A protein surface that mixes oily side chains, charges and exposed backbone poses an awkward chemical problem: a binder has to cover the greasy parts without leaving nearby polar groups buried and unpaired. Here that surface belongs to a putative phosphoglycolate phosphatase from Pseudomonadota bacteria, and the binder is a 71-residue minibinder. Every structure and every change in binding described here is computed, not measured.

The target sequence is: MPKGVLFDLDGTLLDSAPDFVASLDNLLTKHNRPKLDPEIIRSHVSDGSWKLTSLAFNIDISDEKCSALREELLEEYESNLLKHGGAFDGIEEMLALLEKDDIPYGIVTNKPLRFAEPILINEPVFQNCKTLICPDHLDAIKPNPEGILRGCKDLGIHPTECVYVGDHAKDIEAGINAGTQVVGCYFGYSLQADDSGEHILGANHPDELYELIKKL

The binder starts as: MIIEVTYDGKLFRLGPSDAPEQTFDDGDYRVVLKRLPNPKYTRYFISVFKKTKSGKYKAVFWTQRVFPVEN

The two are predicted to dock like this:
Amino acid sequence: MPKGVLFDLDGTLLDSAPDFVASLDNLLTKHNRPKLDPEIIRSHVSDGSWKLTSLAFNIDISDEKCSALREELLEEYESNLLKHGGAFDGIEEMLALLEKDDIPYGIVTNKPLRFAEPILINEPVFQNCKTLICPDHLDAIKPNPEGILRGCKDLGIHPTECVYVGDHAKDIEAGINAGTQVVGCYFGYSLQADDSGEHILGANHPDELYELIKKL
Amino acid sequence: MIIEVTYDGKLFRLGPSDAPEQTFDDGDYRVVLKRLPNPKYTRYFISVFKKTKSGKYKAVFWTQRVFPVEN
Repeated sequence: MPKGVLFDLDGTLLDSAPDFVASLDNLLTKHNRPKLDPEIIRSHVSDGSWKLTSLAFNIDISDEKCSALREELLEEYESNLLKHGGAFDGIEEMLALLEKDDIPYGIVTNKPLRFAEPILINEPVFQNCKTLICPDHLDAIKPNPEGILRGCKDLGIHPTECVYVGDHAKDIEAGINAGTQVVGCYFGYSLQADDSGEHILGANHPDELYELIKKL
Repeated sequence: MIIEVTYDGKLFRLGPSDAPEQTFDDGDYRVVLKRLPNPKYTRYFISVFKKTKSGKYKAVFWTQRVFPVEN
């Protein structure tokens, strides 16, 4: 039984893909470009806004136009927060079980505070979140372990007493580098059963998370 | 109500106030308390910022507190 849990946000606790799909649809329409397949967008949400912009406009991240288009995407996303997305089904119940066991949790995300804080304001499922760590708080983001180590300190636990939960290879790497146990979210956006070459303990549905965490 | 927050061994005491936002600044830290009313529970977001040498503030800590509505 762990003493605390740290979660990624997008693709783990939060189904943010519908809001990114709406945001990219709007942005592409404004630039007279064809819409992307929603499944392509979904599969890259956890890669971040630079990758999403690069894919949408078929430009290299190093192209000077990519930065400006990315800022437009972020403005669209800001106006679409929680319009179509929300916590994955089963997350509320899982967090309630952690609360019932007196296991504190926090969030360590590569999502900027600008977007993460309004989500927490408007999604009361996360009302028991003890700490929120965004790039704003850090010198280096995942897969660097800094955020996870900070989150463990905020929860008052040692990393060996913590489980880190995420849906991307960088989450698995960050947790391992911090010295935590790790749980993958195959129901999310990026992690695949064969991605690591070793089986990463993980959930195919959010309702599996509590039992996987509990036995660690 | 008084809300106590500890960051990096330092204790901050915030309130009492019904204001939607309060800011406490001691020259080294800025602490922002946001009051989020709800019919059943009042949520408070607490953000701690540390003053840098340039005079700008860097976010260093976030937490929340949840209290039942008093009646």

The binder meets the target mainly through its fourth, fifth and sixth strands. Each candidate is built from the current lead, the best design so far, and compared with it. All swaps are in the binder.

What do L36I and R43H do to the starting design? Binder L36 rests against target I121, while R43 hydrogen-bonds to the backbone of target L120 and I121 and lies along Q127. The predicted effect is strongly negative, and both swaps are dropped. No reliable bound arrangement emerges. Histidine may be too short to reach the backbone as arginine does, though the isoleucine could share the blame.

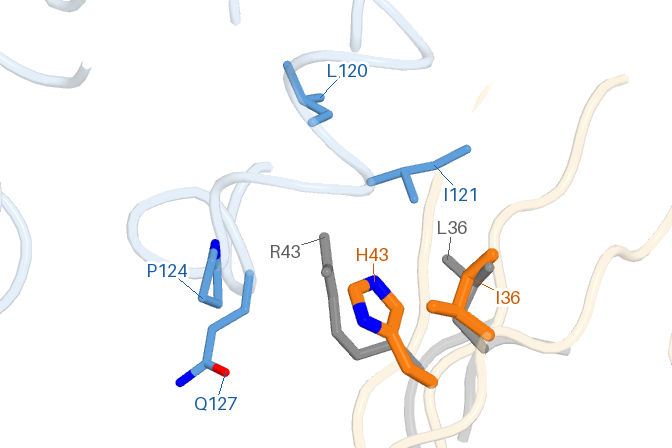
R43H and L36I, overlaid on the earlier pose near target L120, I121, P124 and Q127, with old side chains in gray, new ones in orange and target residues in blue. In every panel, a dashed line is a polar contact in that particular model; the discussion ignores those that don't recur across predictions.

How about S17N with F45I? S17 sits in a binder loop with no lasting target contact, and F45, on the fifth strand, covers target E117, L120 and I121. This candidate scores above the start and becomes the current lead. N17 stays clear of the target, and I45 touches just I121. A compact, branched side chain may suit this spot better than a ring, although the two swaps cannot be separated.

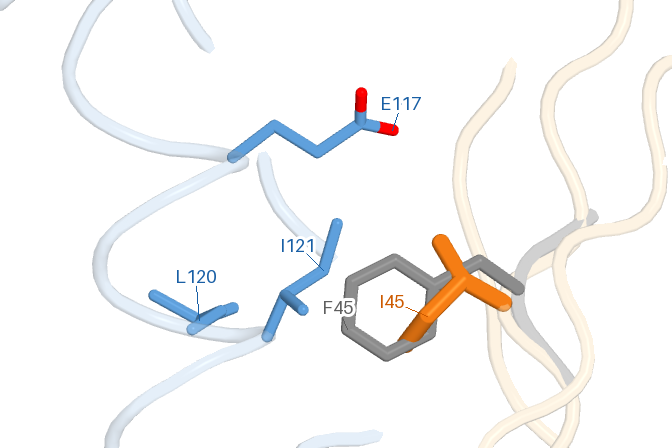
F45I beside target E117, L120 and I121.

Where do K58Y and W62L take the design? Both lie on the sixth strand, where K58 hydrogen-bonds to the backbone of target D136, and W62 hydrogen-bonds to E117 while lying against L120, T131 and L132. The result is expected to be a much weaker binder and is set aside. Its placement is uncertain. Leucine has neither tryptophan's broad face nor its ring NH, a plausible cause.

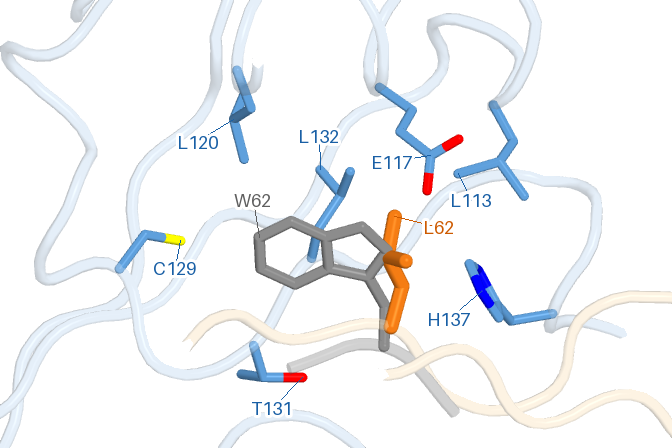
W62L, overlaid on the earlier pose, with target E117, L120, T131 and L132.

What comes of L36V and A59P? Binder L36 touches target I121, and A59 sits against target D136 and H137. Predicted affinity is higher, so both swaps join the current lead. V36 and P59 keep the same partners, while backbone hydrogen bonds from binder K58 to target D136 and from binder V60 to target R150 disappear. The contacts do not explain the gain; perhaps valine suits the strand, or proline stiffens a useful shape.

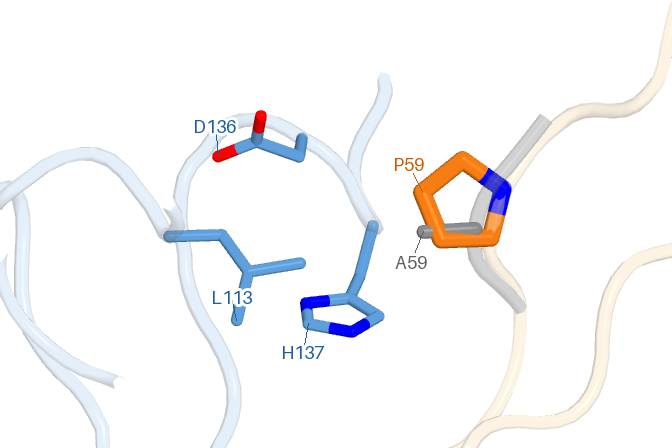
A59P next to target L113, D136 and H137.

How do K58Y and W62L fare on this new background? K58 now forms a salt bridge with target D139, and W62 retains its partners E117, L120, T131 and L132. The pair is again computed to be highly unfavorable. With no dependable complex to inspect, the likeliest reading is that the new lead cannot make up for the missing tryptophan and lysine either.

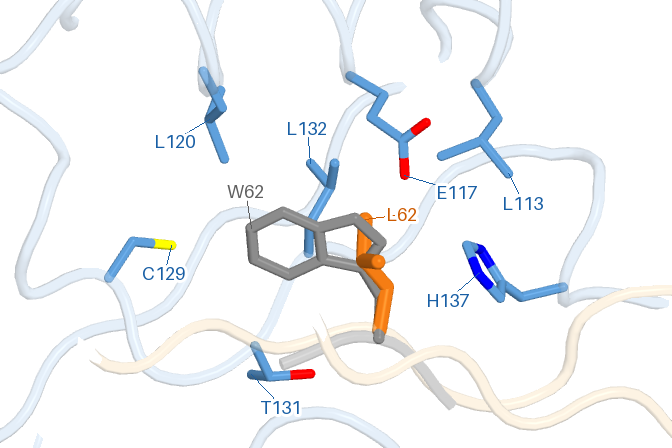
W62L, overlaid on the preceding lead's pose, among target L113, E117, L120, L132 and H137.

What happens with K58L and P59G? The binder's lysine pairs with target D139, and its proline nestles against D136 and H137. This candidate scores far below the current lead. L58 now touches H137, and G59 makes a backbone-to-backbone hydrogen bond with D136. Binder Y41 and F49 pick up target Q127 and L113, but binder D8 loses a salt bridge to target K153. Glycine's flexibility and the lost charge pairs may outweigh the additions.

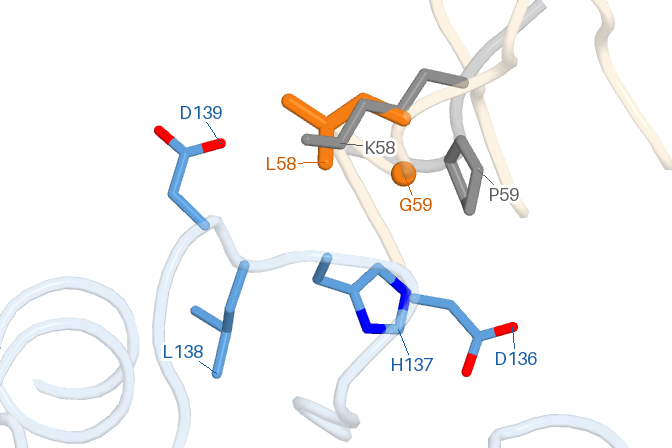
K58L and P59G alongside target D136, H137, L138 and D139.

What is the effect of two charged swaps, I45E and W62R? Binder I45 contacts target E117 and I121 in this lead, and W62 spans E117, L120, T131 and L132. Predicted affinity is far lower, and the binder finds no convincing placement. The glutamate would sit near the like-charged E117, and both charges would probably be costly to bury against oily side chains.

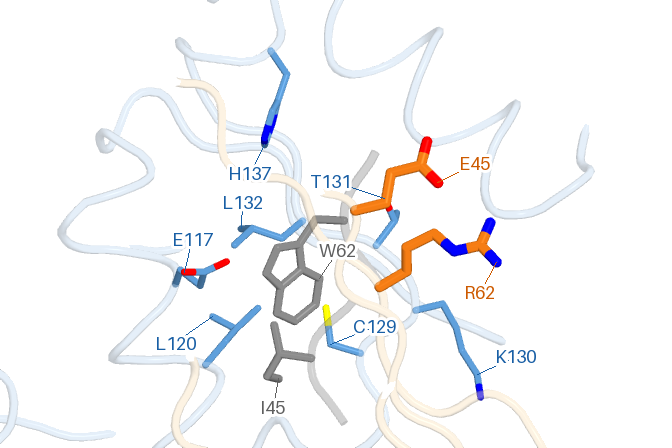
W62R and I45E with target E117, L120, T131 and L132.

How does P59S combine with V66I? Binder P59 lies against target D136 and H137, and V66 only grazes target Q127. The predicted effect is sharply negative. S59 hydrogen-bonds to H137, I66 meets Q127 more fully, and W62 leans on E117. However, the salt bridges from binder D8 to target K153 and from binder K34 to target E117 vanish, suggesting that local gains come at the expense of the wider fit.

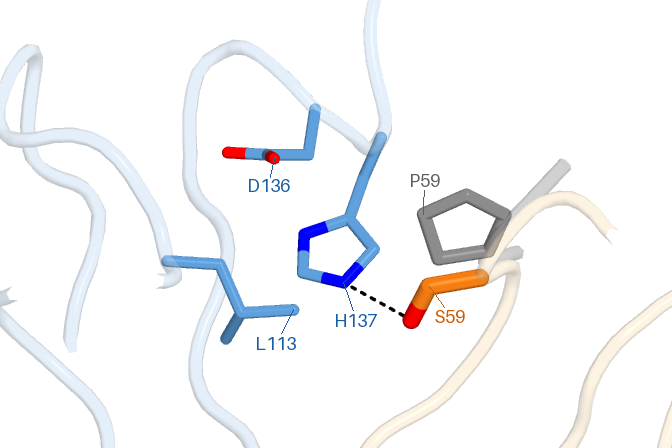
P59S near target L113, D136 and H137.

What follows from F61G and Q64S? Binder F61 rests on target D154, while Q64 lies against Q127 and hydrogen-bonds to the backbone of target F126, Q127 and C129. The candidate is expected to be a far weaker binder. G61 merely brushes H137, and S64 bonds to K130 through its backbone. W62 gains contacts, but D8, V36 and R43 each lose some. Serine is probably too short to replace glutamine's network, and glycine may loosen the strand.

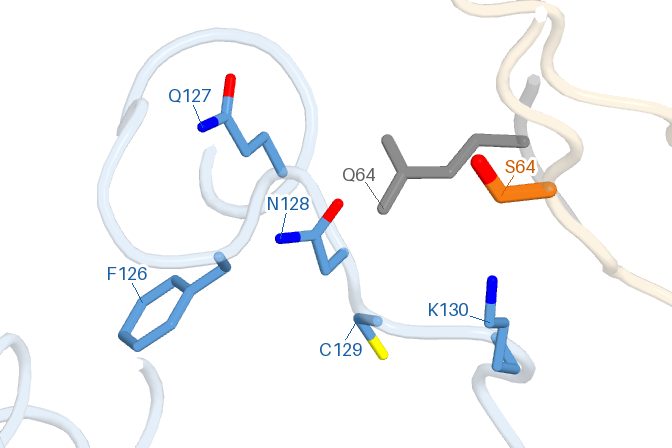
Q64S beside the target stretch from F126 to K130.

What about F49E with F61L? Binder F49 has no regular target partner, and F61 lies on target D154. This pair scores below the current lead, which stays. E49 makes no lasting contact, and L61 only skims H137 and D154. W62 adds contact with E117 and a backbone hydrogen bond to L132, while R43 slips off Q127. Either the smaller side chain at 61 or the new charge at 49 could be responsible.

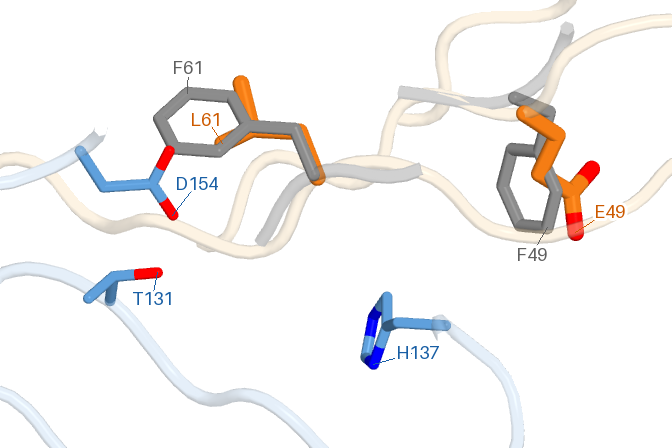
F61L and F49E with target T131, H137 and D154.

How does the binder respond to D8S and R43S? Its loop residue D8 pairs with target K153, and R43 reaches Q127 and the backbone of L120 and I121. The change is computed to be very unfavorable. Neither serine keeps hold of the target. As with histidine earlier, a shorter residue at 43 seems unable to span the gap, although the lost salt bridge may also count.

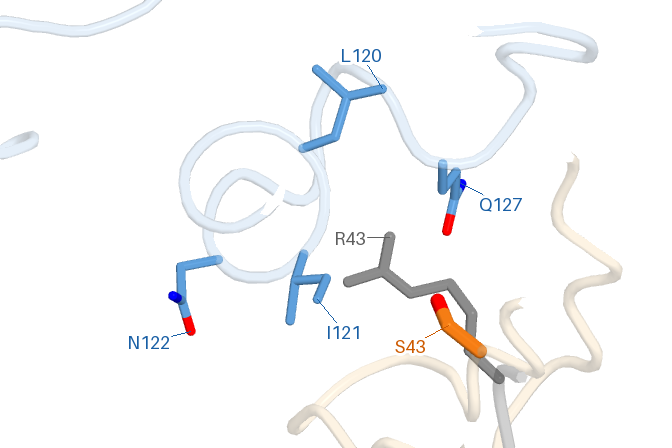
R43S facing target L120, I121, N122 and Q127.

What do G15P and P39E bring? Both positions lie in binder loops, and neither original residue consistently touches the target. The predicted effect is positive, and this becomes the current lead, carrying both swaps forward. The new residues also stay off the target, so direct contacts offer no explanation. Proline might steady its loop, or glutamate might usefully shift the binder's charge.

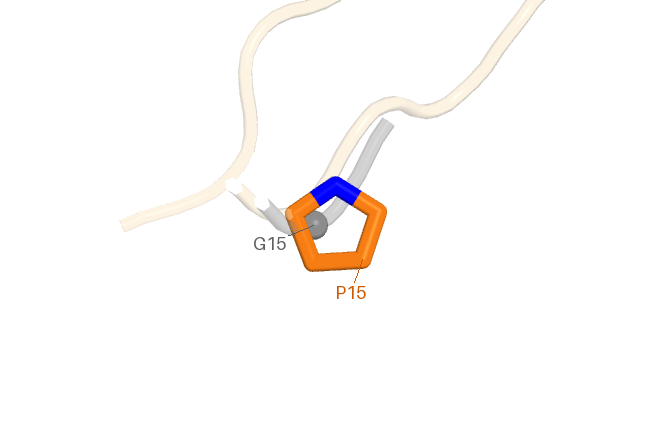
G15P, with no target residue near enough to be drawn.

What is the outcome of R43G with W62E? Binder R43 contacts target I121 and Q127 and bonds to the L120 and I121 backbone, while W62 engages E117, L120, T131 and L132. Predicted affinity is much lower. The binder adopts a different pose, with G43 making no lasting contact and E62 forming a backbone hydrogen bond with target K215. Removing both large side chains apparently leaves too little to hold the original arrangement.

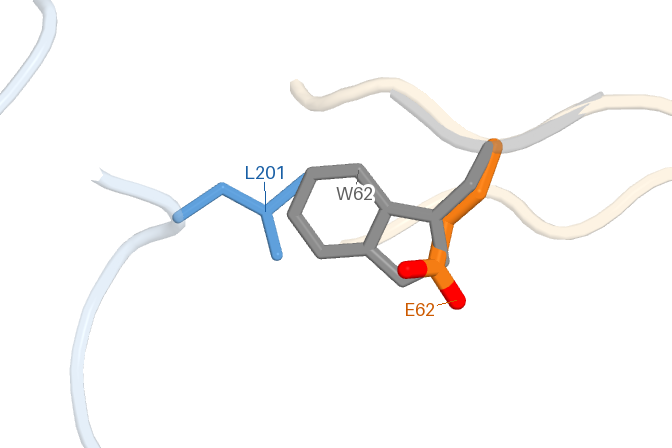
W62E near target L201, with the old binder overlaid on the new pose.

What if P15G and V36L restore two starting residues? Binder P15 is away from the interface, and V36 touches target I121. This candidate is expected to be a weaker binder, so proline and valine stay. G15 remains out of contact and L36 still meets I121, leaving the contacts uninformative. The result agrees with the earlier gains, without revealing which position matters more.

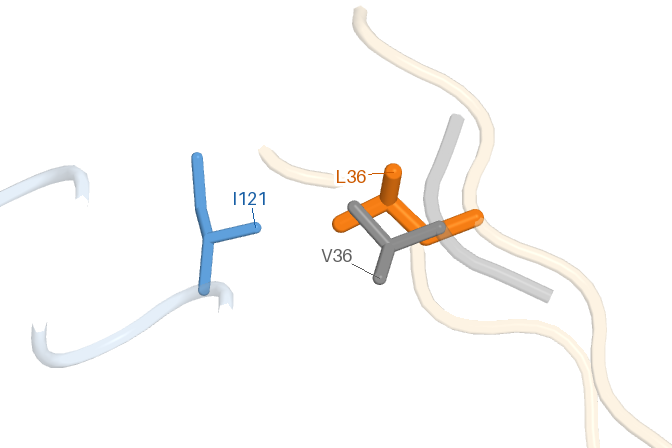
V36L against target I121.

How does F61L behave alongside R13E? Binder F61 sits on target D154, and R13, on the second strand, has no persistent partner. Predicted affinity is essentially unchanged, and the current lead is kept. E13 stays clear, L61 grazes H137 and D154, W62 again adds contacts with E117 and L132, and V66 leaves Q127. Leucine thus looks tolerable here, hinting that F49E caused the earlier drop, though the backgrounds differ.

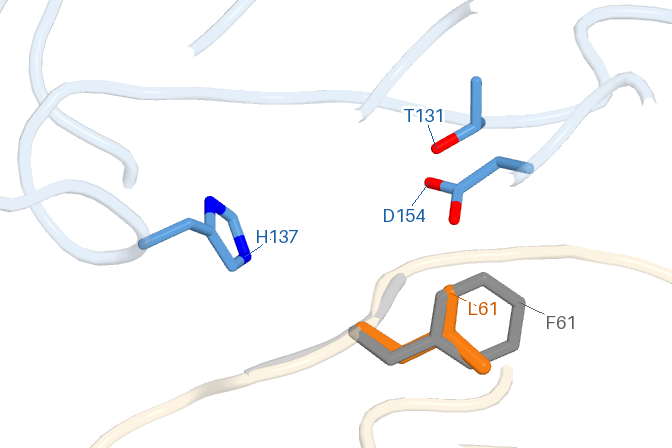
F61L near target T131, H137 and D154.

Where do K58N and P59S leave things? Binder K58 pairs with target D139, and P59 now fits against L113, D136 and H137. The combination is computed to be unfavorable. N58 finds no regular partner and S59 hydrogen-bonds to H137, while binder V60 gains a backbone bond to target R150 and W62 leans on E117. These additions seemingly fail to repay the loss of the salt bridge or the proline ring.

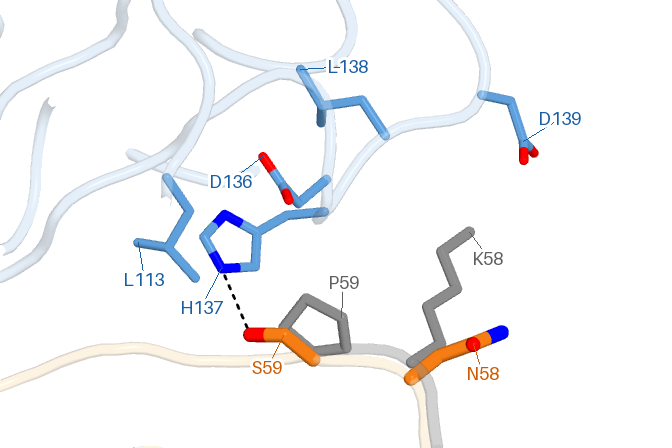
P59S and K58N with target L113, D136, H137 and D139.

And K58N together with Y41L? Binder K58 has its salt bridge to target D139, and Y41 lightly brushes target Q127. This candidate scores about level with the current lead and is not adopted. L41 keeps the light touch, N58 gives up the bridge, and V66 loses Q127. Unless Y41L compensates, the lysine is dispensable, which points to P59S as the likelier cost in the previous candidate.

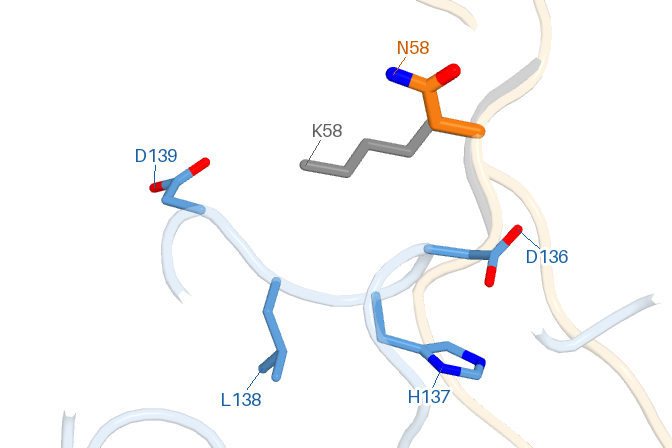
K58N beside target D136, H137, L138 and D139.

What do K58D and V60D produce? Binder K58 faces target D139, and V60 makes glancing contact with H137 and R150. The predicted effect is heavily negative, and no trustworthy bound structure emerges. Losing the lysine's charge appeared tolerable, but adding aspartates near target D136 and D139 probably introduces repulsion.

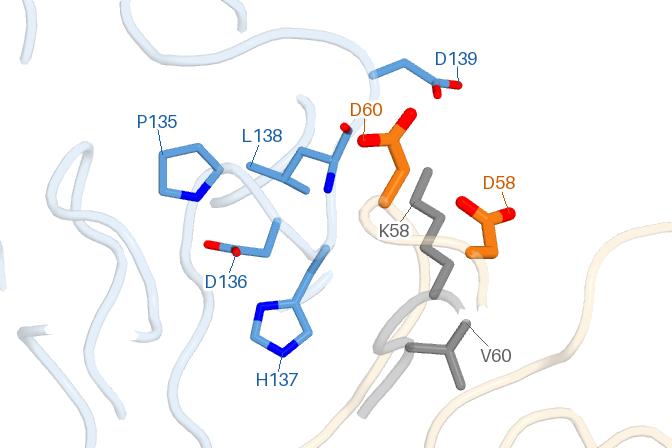
V60D and K58D, overlaid on the earlier pose, along target P135 to D139.

The best design overall carries G15P, S17N, L36V, P39E, F45I and A59P. It has a confidently modelled interface and scores far above the start.

Its sequence is: MIIEVTYDGKLFRLPPNDAPEQTFDDGDYRVVLKRVPNEKYTRYIISVFKKTKSGKYKPVFWTQRVFPVEN

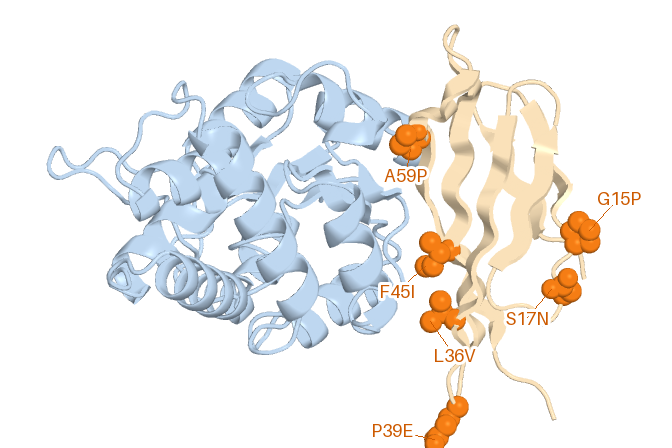
The whole final complex, with the target in pale blue, the binder in pale orange and side chains that differ from the start as orange spheres.

So what does this target want? The predictions favor tryptophan at binder position 62, covering target L120, T131 and L132 while hydrogen-bonding to E117, which also pairs with binder K34 and S47. They favor long polar side chains that reach the target's backbone: R43 for L120 and I121, and Q64 for F126, Q127 and C129, with T63 bonding to K130 alongside. Compact, branched residues at 36 and 45 suit target I121, and proline at 59 suits L113, D136 and H137. Binder positions 58 and 61 look more forgiving, accepting asparagine and leucine in some combinations. Away from the interface, the predictions favor keeping P15 and E39, for reasons the contacts do not show.

The predictions argue against replacing W62, shortening R43 or Q64, trading P59 for glycine or serine, burying charge near target L120 and I121, and placing acids beside target D136 and D139. Because every swap came with a partner, these preferences are inferences from recurring patterns and from the modelled contacts.